User: A histidine sits at the edge of an alanine-rich helical patch on the Stress responsive A/B Barrel Domain from Actinomycetes. What makes a nanobody suit this site?

The target: MITHVVLFRFRPDARRHLESARAALASLDGQVPELRSISVGVNVLASDRAYDLGLVAQFDDLDALAAYRAHPAHRAVAATVDDHCTSTISVDYES

The starting nanobody: DVQLQASGGGSVQAGGSLRLSCVASQNLSSRTFLGWYRQVPGSQRERVALIYLDLTGYAGSVEGRFTISRDNAKNSIYLQMNNLKPEDSAVYYCRAIKKRDYWGQGTQVTVSS

Computed backbone of the complex, before any changes:
Amino acid sequence: MITHVVLFRFRPDARRHLESARAALASLDGQVPELRSISVGVNVLASDRAYDLGLVAQFDDLDALAAYRAHPAHRAVAATVDDHCTSTISVDYES
Amino acid sequence: DVQLQASGGGSVQAGGSLRLSCVASQNLSSRTFLGWYRQVPGSQRERVALIYLDLTGYAGSVEGRFTISRDNAKNSIYLQMNNLKPEDSAVYYCRAIKKRDYWGQGTQVTVSS
């Protein structure tokens, strides 16, 4: 099992779109066969190191993660969300 | 199946404007990625603009000049193209992304210098 974690920091002028971005990422559930689970949330605690939006997703293995990243639905969501971000960071770990 | 009908292409001089329309054969939720892609001969189709709810994204080459919008009552999306350049000449395709991809048949845009 692979756990995929991504944090997104938005431009200040794009933060009005955080809920729509959350919904777009969450919509991948049920669209991508290799995606076992996904949880997406908007940050609720302000701090100097806080990001604005986060996701946690799970896959059977690294091949499933690669298929998810190549999937047309994921590519559309990623391209659209990334247009609003100043920083995106991630970690992938065995779980 | 969803069918997509694109229209509004044509010939225009550089600096001009065009508005593309795409009508879906059935009601599409605003929770469906819809958008415009374009293709020049010999190249792959490239993303121009996408919309999901109020979230829009643009290719860098068109940002600030093109605007995507949606009219759910008419099952339509639009691409307003301003300050057109010869590099924008292509066949423009609308696309709906769900579990399956749905593509329109395209509309030609030709921009002359």

Expert: The structures and outcomes here come from a structural model, so they are plausible forecasts that no experiment has checked. Numbering is sequential along each chain, with no antibody scheme, and every swap is in the binder. The histidine is the target's H84, next to D83, and the starting binder reaches both through its CDR2 loop.

User: What happens with L to G at position 50 and T to I at position 56?

Expert: This mutant is predicted to stabilize the complex and becomes the best design so far. L50 rests on the target's A76, whereas G50 only grazes T80. Position 56 keeps its backbone hydrogen bond to the target's H84. The binder's F33 loses most of its packing, but Y52 gains hydrogen bonds to the target's S27 and Q31 and reaches V77, suggesting that the interface resettles.

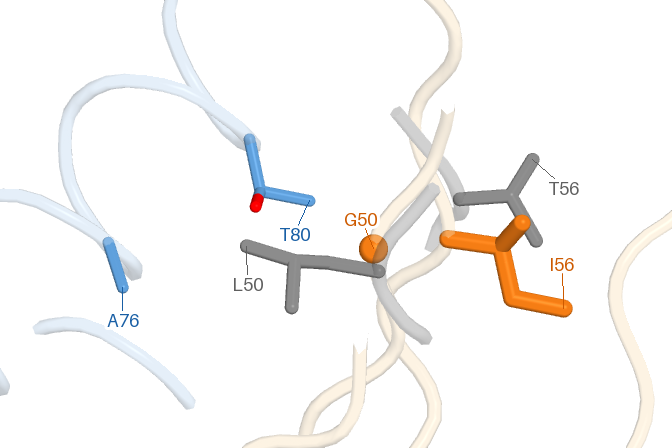
The swaps at positions 50 and 56 near the target's A76 and T80, with old side chains gray, new ones orange and target residues blue. These views use one predicted model apiece and draw its polar contacts as dashes; some don't hold up in repeat predictions, and the text doesn't count them.

User: On top of those, F to I at position 33 and Y to F at position 52?

Expert: The pair is predicted to stabilize the complex further, so both carry forward. In CDR1, position 33 moves from the target's A76 to A73 and V77. F52 loses the tyrosine's hydrogen bonds but keeps its packing, so the hydroxyl seems dispensable. The binder's R47 gains a hydrogen bond to the target's T80.

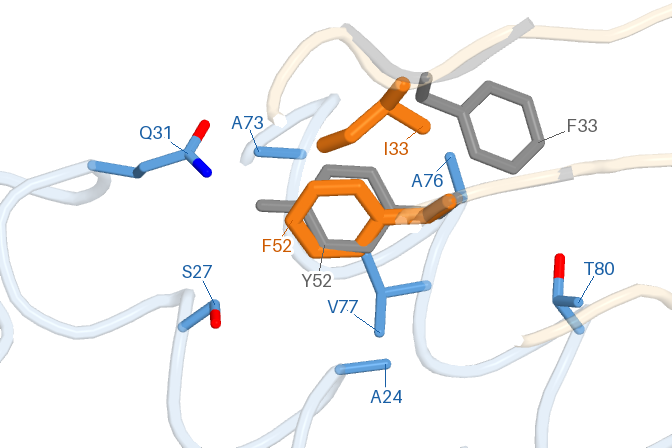
The swaps at positions 33 and 52, with the target's A24, S27, A73 and V77.

User: G to Y at position 57, with R to K at position 95?

Expert: Strong destabilization is predicted, with no reliable binding pose. G57 lies close to the target's T80, D83 and H84, perhaps leaving no room for a ring. R95 only brushes the target's P72.

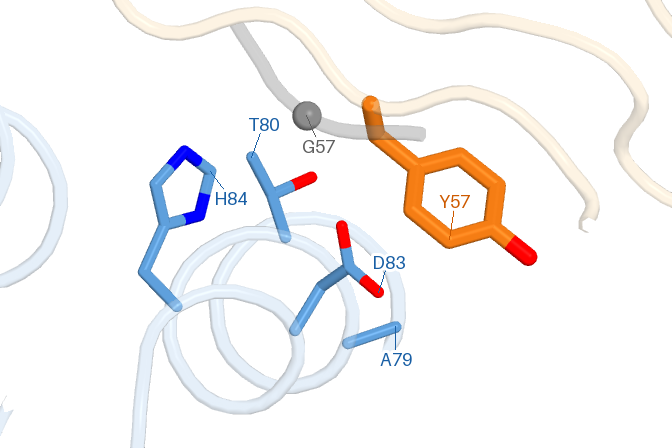
G to Y at position 57, beside the target's T80, D83 and H84.

User: How about F to L at position 52 and K to I at position 98?

Expert: These are predicted to destabilize the complex greatly. L52 keeps the target's A24 and V77 but loses S27, and position 98 loses a faint touch on Q31. Such small changes leave the drop unexplained.

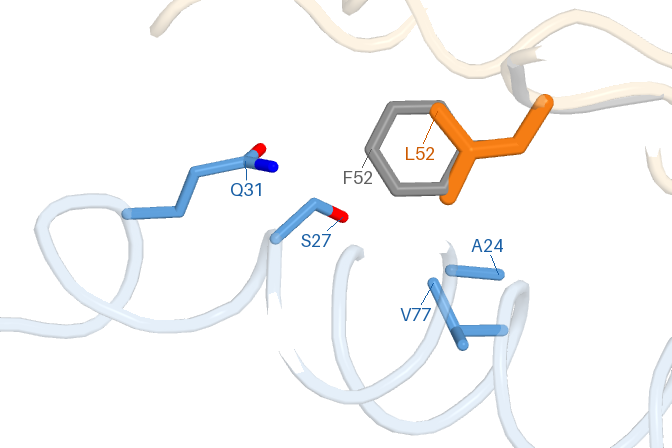
F to L at position 52, near the target's A24, S27 and V77.

User: L to F at position 53 and Y to R at position 58?

Expert: The mutant is predicted to be far less stable than the best design so far. F53 extends from the target's A23 to A24, which the binder's L55 loses, so the ring may displace its neighbor. Position 58 keeps its backbone bond to the target's D83, but the binder's E63 loses its salt bridge to R11.

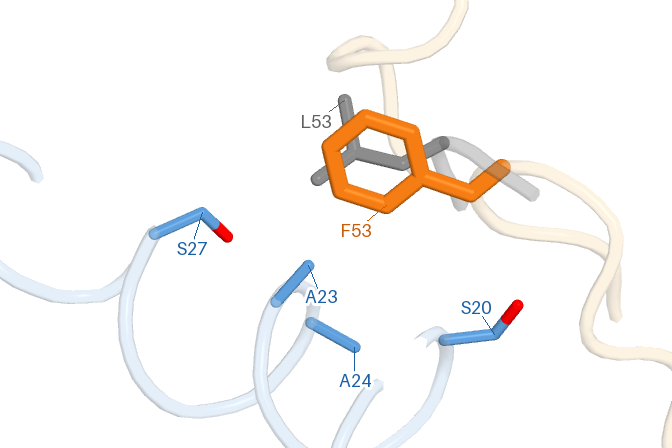
L to F at position 53, by the target's A23 and A24.

User: What about R to G at position 31 and I to K at position 33?

Expert: They are predicted to destabilize the complex severely, and the model cannot place the binder confidently. R31 only skims the target's S27 and Q31. Lysine brings a charge to where I33 meets the nonpolar A73 and V77, a plausible cost.

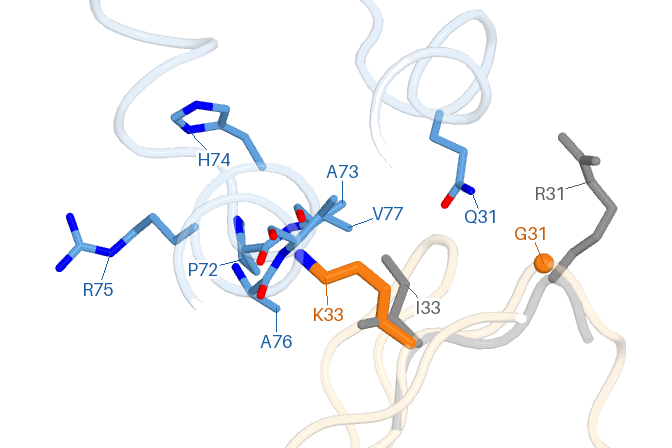
The swaps at positions 31 and 33, overlaid on the earlier pose near the target's Q31, A73 and V77.

User: G to P at position 50, plus D to A at position 54?

Expert: A large loss of stability is predicted, with no dependable pose. G50 and D54 hardly touch the target, at T80 and S20 respectively. Proline may distort the backbone leading into CDR2.

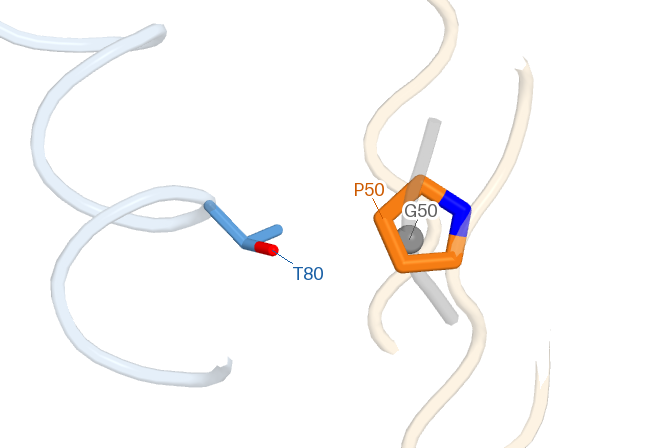
G to P at position 50, near the target's T80.

User: R to I at position 31 and L to H at position 55?

Expert: This too is predicted to destabilize the complex heavily, leaving the pose uncertain. R31 makes little contact, but L55 nestles among the target's S20, A21, A24, T80 and V81. A polar ring may suit that largely nonpolar pocket poorly.

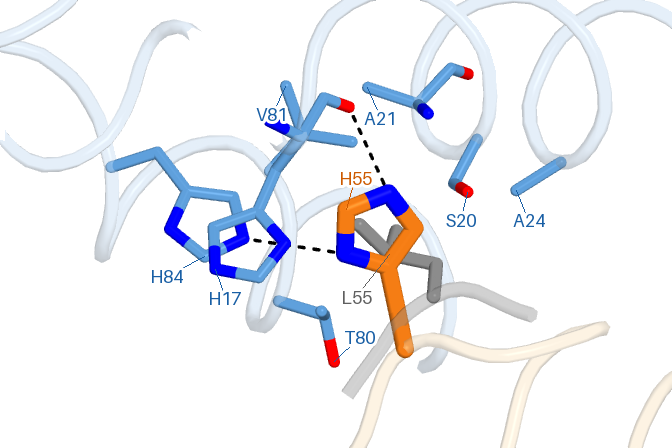
L to H at position 55, among the target's A21, A24, T80 and V81.

User: D to E at position 54 with L to I at position 55?

Expert: The swaps are predicted to destabilize the complex. Position 54 still just brushes the target's S20, while I55 trades V81 for H84. Branching nearer the backbone may keep isoleucine from reaching as deep.

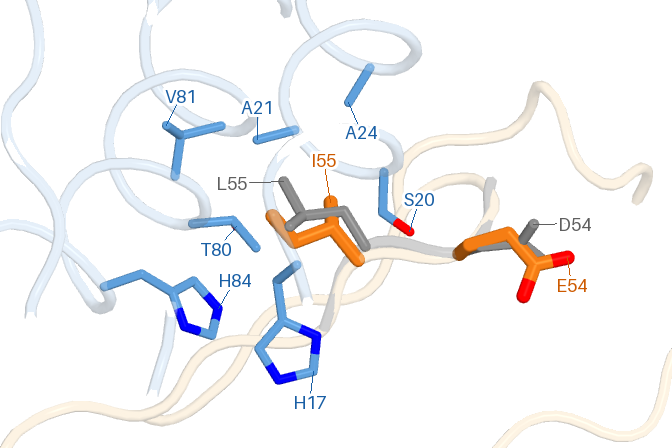
The swaps at positions 54 and 55, with the target's S20, V81 and H84.

User: F to G at position 52 and I to P at position 97?

Expert: The prediction is a greatly destabilized complex without a trustworthy pose. Glycine removes the side chain covering the target's A24, S27 and V77, while proline alters CDR3 where I97 meets P72 and A73. Either could be responsible.

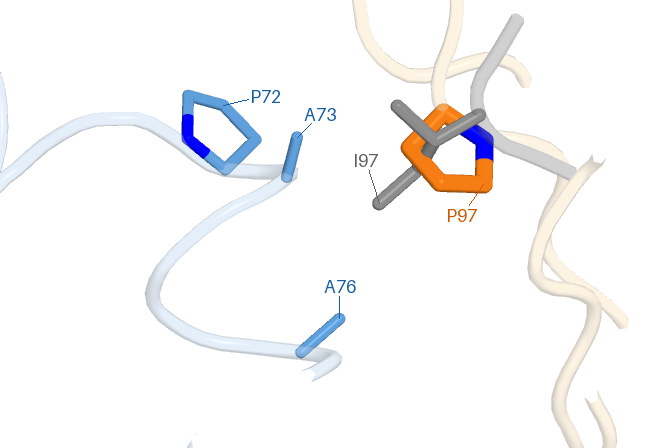
I to P at position 97, overlaid on the earlier pose by the target's P72 and A73.

User: L to H at position 55, now with I to Q at position 56?

Expert: This combination is predicted to destabilize the complex. H55 hydrogen-bonds to the target's S20 and the backbone of A21 and T80, but loses V81. Q56 keeps the backbone bond to H84, while the binder's R47 loses its bond to T80. The new polar contacts apparently fail to repay those losses.

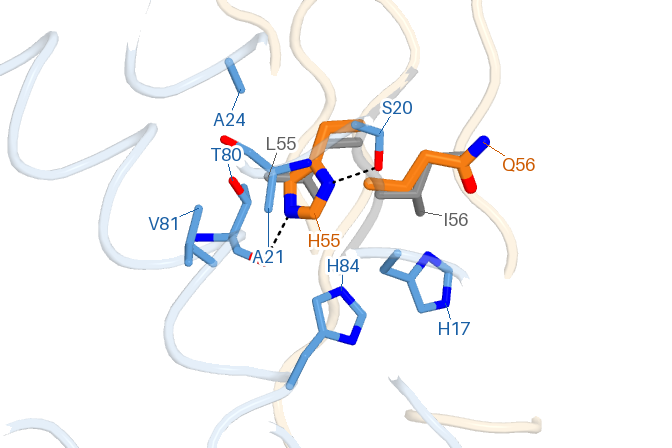
The swaps at positions 55 and 56, with the target's S20, A21, T80 and H84.

User: L to G at position 55 and D to G at position 101?

Expert: Stability is predicted to fall sharply, and no convincing pose emerges. D101 merely grazes the target's P72, so emptying the pocket that L55 fills is the likelier cause.

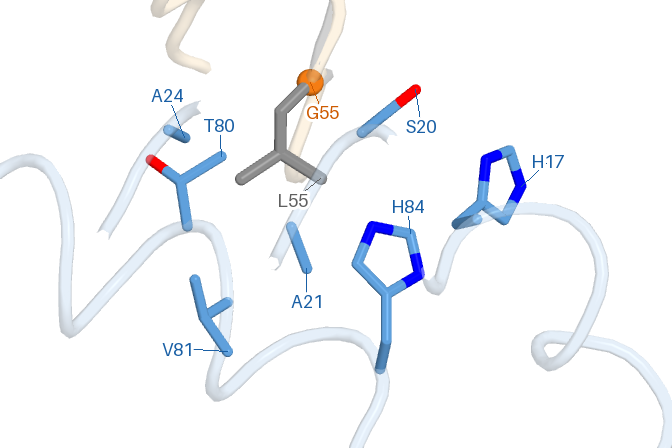
L to G at position 55, overlaid on the earlier pose among the target's A21, A24 and V81.

User: R to G at position 31 and Y to E at position 58?

Expert: The complex is predicted to stay about as stable, and neither swap is kept. G31 still skims the target's Q31, and E58 retains the backbone bond to D83. The binder's E63 loses its salt bridge to R11 at no evident cost. Since G31 is tolerated here, lysine at position 33 looks the likelier problem earlier.

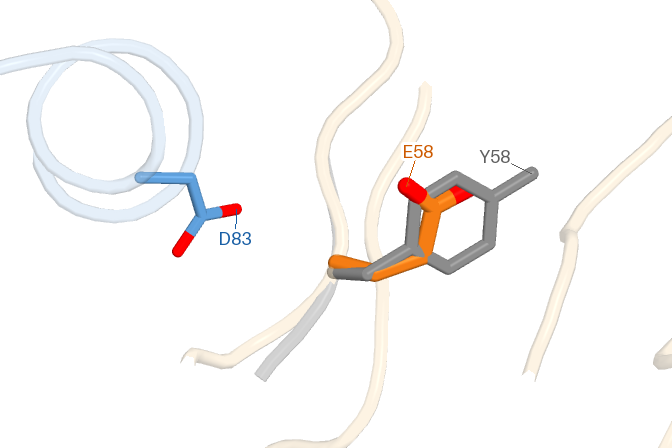
Y to E at position 58, beside the target's D83.

User: G to A at position 50 and L to R at position 55?

Expert: Together they are predicted to destabilize the complex badly, with no credible pose. Arginine is probably too long and charged for leucine's pocket, though alanine could also crowd the target's T80.

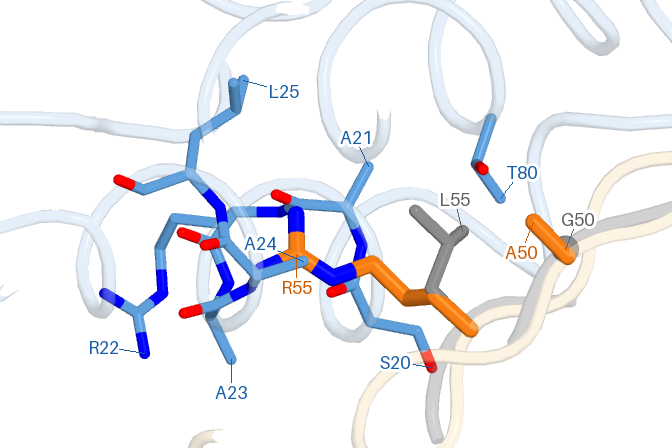
The swaps at positions 50 and 55, overlaid on the earlier pose near the target's A21, A24 and T80.

User: F to S at position 52 and D to Q at position 54?

Expert: Predicted stability is essentially unchanged, so the best design so far stands. S52 only grazes the target's A24 and V77, and position 54 stays marginal at S20. The ring at position 52 appears unnecessary.

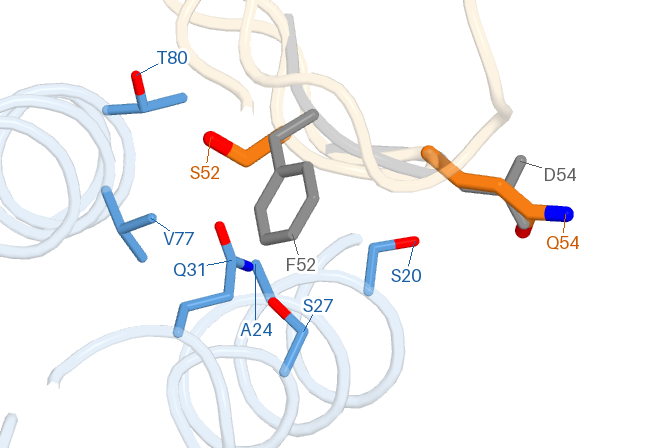
The swaps at positions 52 and 54, near the target's S20, A24 and V77.

User: L to W at position 53 and Y to V at position 58?

Expert: This mutant is predicted to destabilize the complex considerably. W53 leaves the target's A23 to lie against and hydrogen-bond with S27, while V58 keeps the backbone bond to D83. As with phenylalanine, a ring at position 53 may be too bulky.

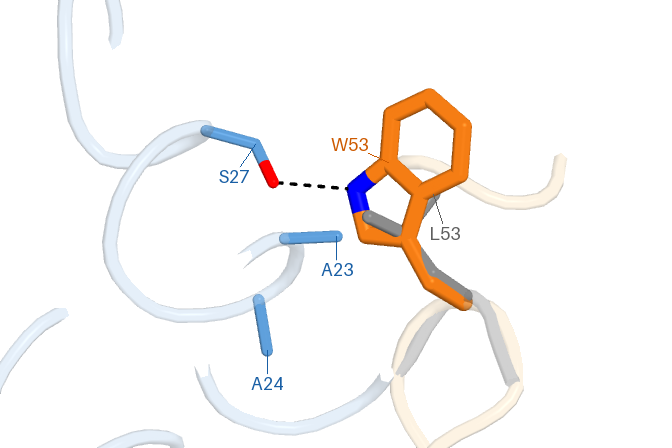
L to W at position 53, by the target's A23 and S27.

User: L to Y at position 55 and A to L at position 59?

Expert: Major destabilization is predicted, and the pose is unresolved. Tyrosine may overfill the pocket that holds L55, and position 59, barely touching the target's D83, grows too.

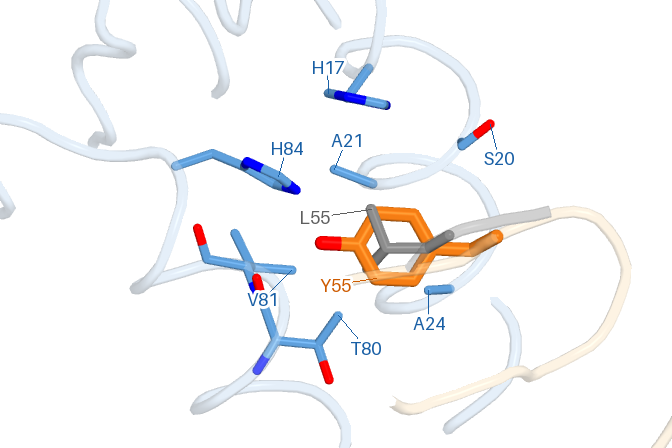
L to Y at position 55, among the target's A21, A24, V81 and H84.

User: I to V at position 33 and F to V at position 52?

Expert: These swaps are predicted to stabilize the complex, and both are kept. V33 eases off the target's A73 and only brushes Q31, A76 and V77. V52 retains A24 and V77 and trades S27 for T80, while the binder's L55 adds H84. Smaller side chains may let CDR2 sit more snugly.

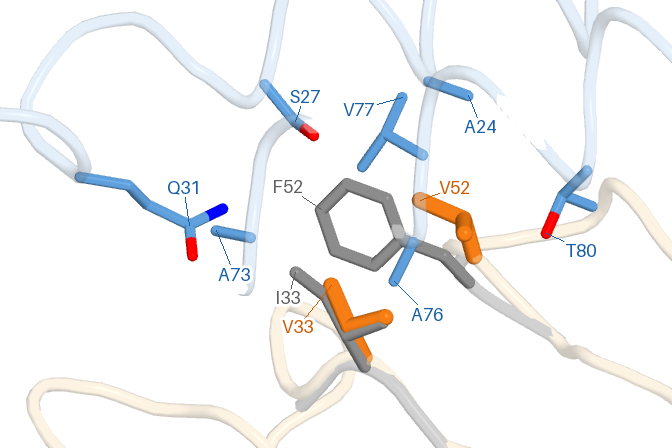
The swaps at positions 33 and 52, with the target's A24, A76, V77 and T80.

User: Which design is best overall, and what does this target want?

Expert: That last mutant, carrying V33, G50, V52 and I56, is best. Its modelled interface is confident, and its complex is predicted to be far more stable than the starting one.

Its sequence: DVQLQASGGGSVQAGGSLRLSCVASQNLSSRTVLGWYRQVPGSQRERVAGIVLDLIGYAGSVEGRFTISRDNAKNSIYLQMNNLKPEDSAVYYCRAIKKRDYWGQGTQVTVSS

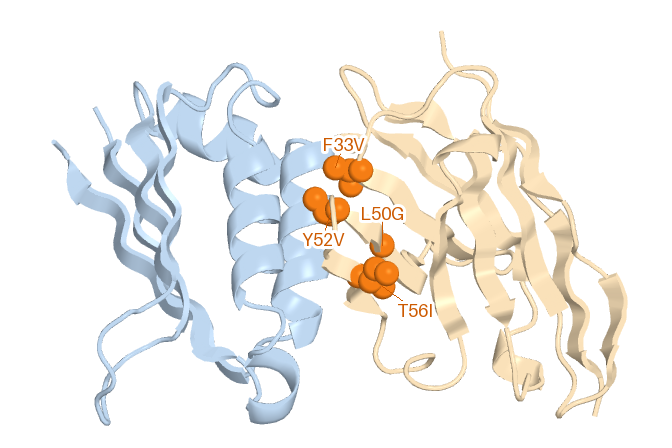
The final complex, target pale blue and binder pale orange, with side chains changed from the start as orange spheres.

Swaps come in pairs, so individual credit is inferred. The predictions favor compact nonpolar side chains against the target's helices: L55 in the pocket around A21, A24 and V81, V52 on A24, V77 and T80, L53 on A23, and I97 on P72 and A73. They also favor valine at binder position 33 and glycine at 50 and 57.

Polar contacts line the rim. The binder's R47 pairs with the target's D83 and T80, and R31, though replaceable in one mutant, bonds to the backbone of S27 and D29. Positions 56 and 58 hold the target's H84 and D83 through backbone bonds that survive every side chain tried.

The predictions argue against replacing L55, rings at binder positions 53 or 57, lysine at 33, and proline at 50 or 97.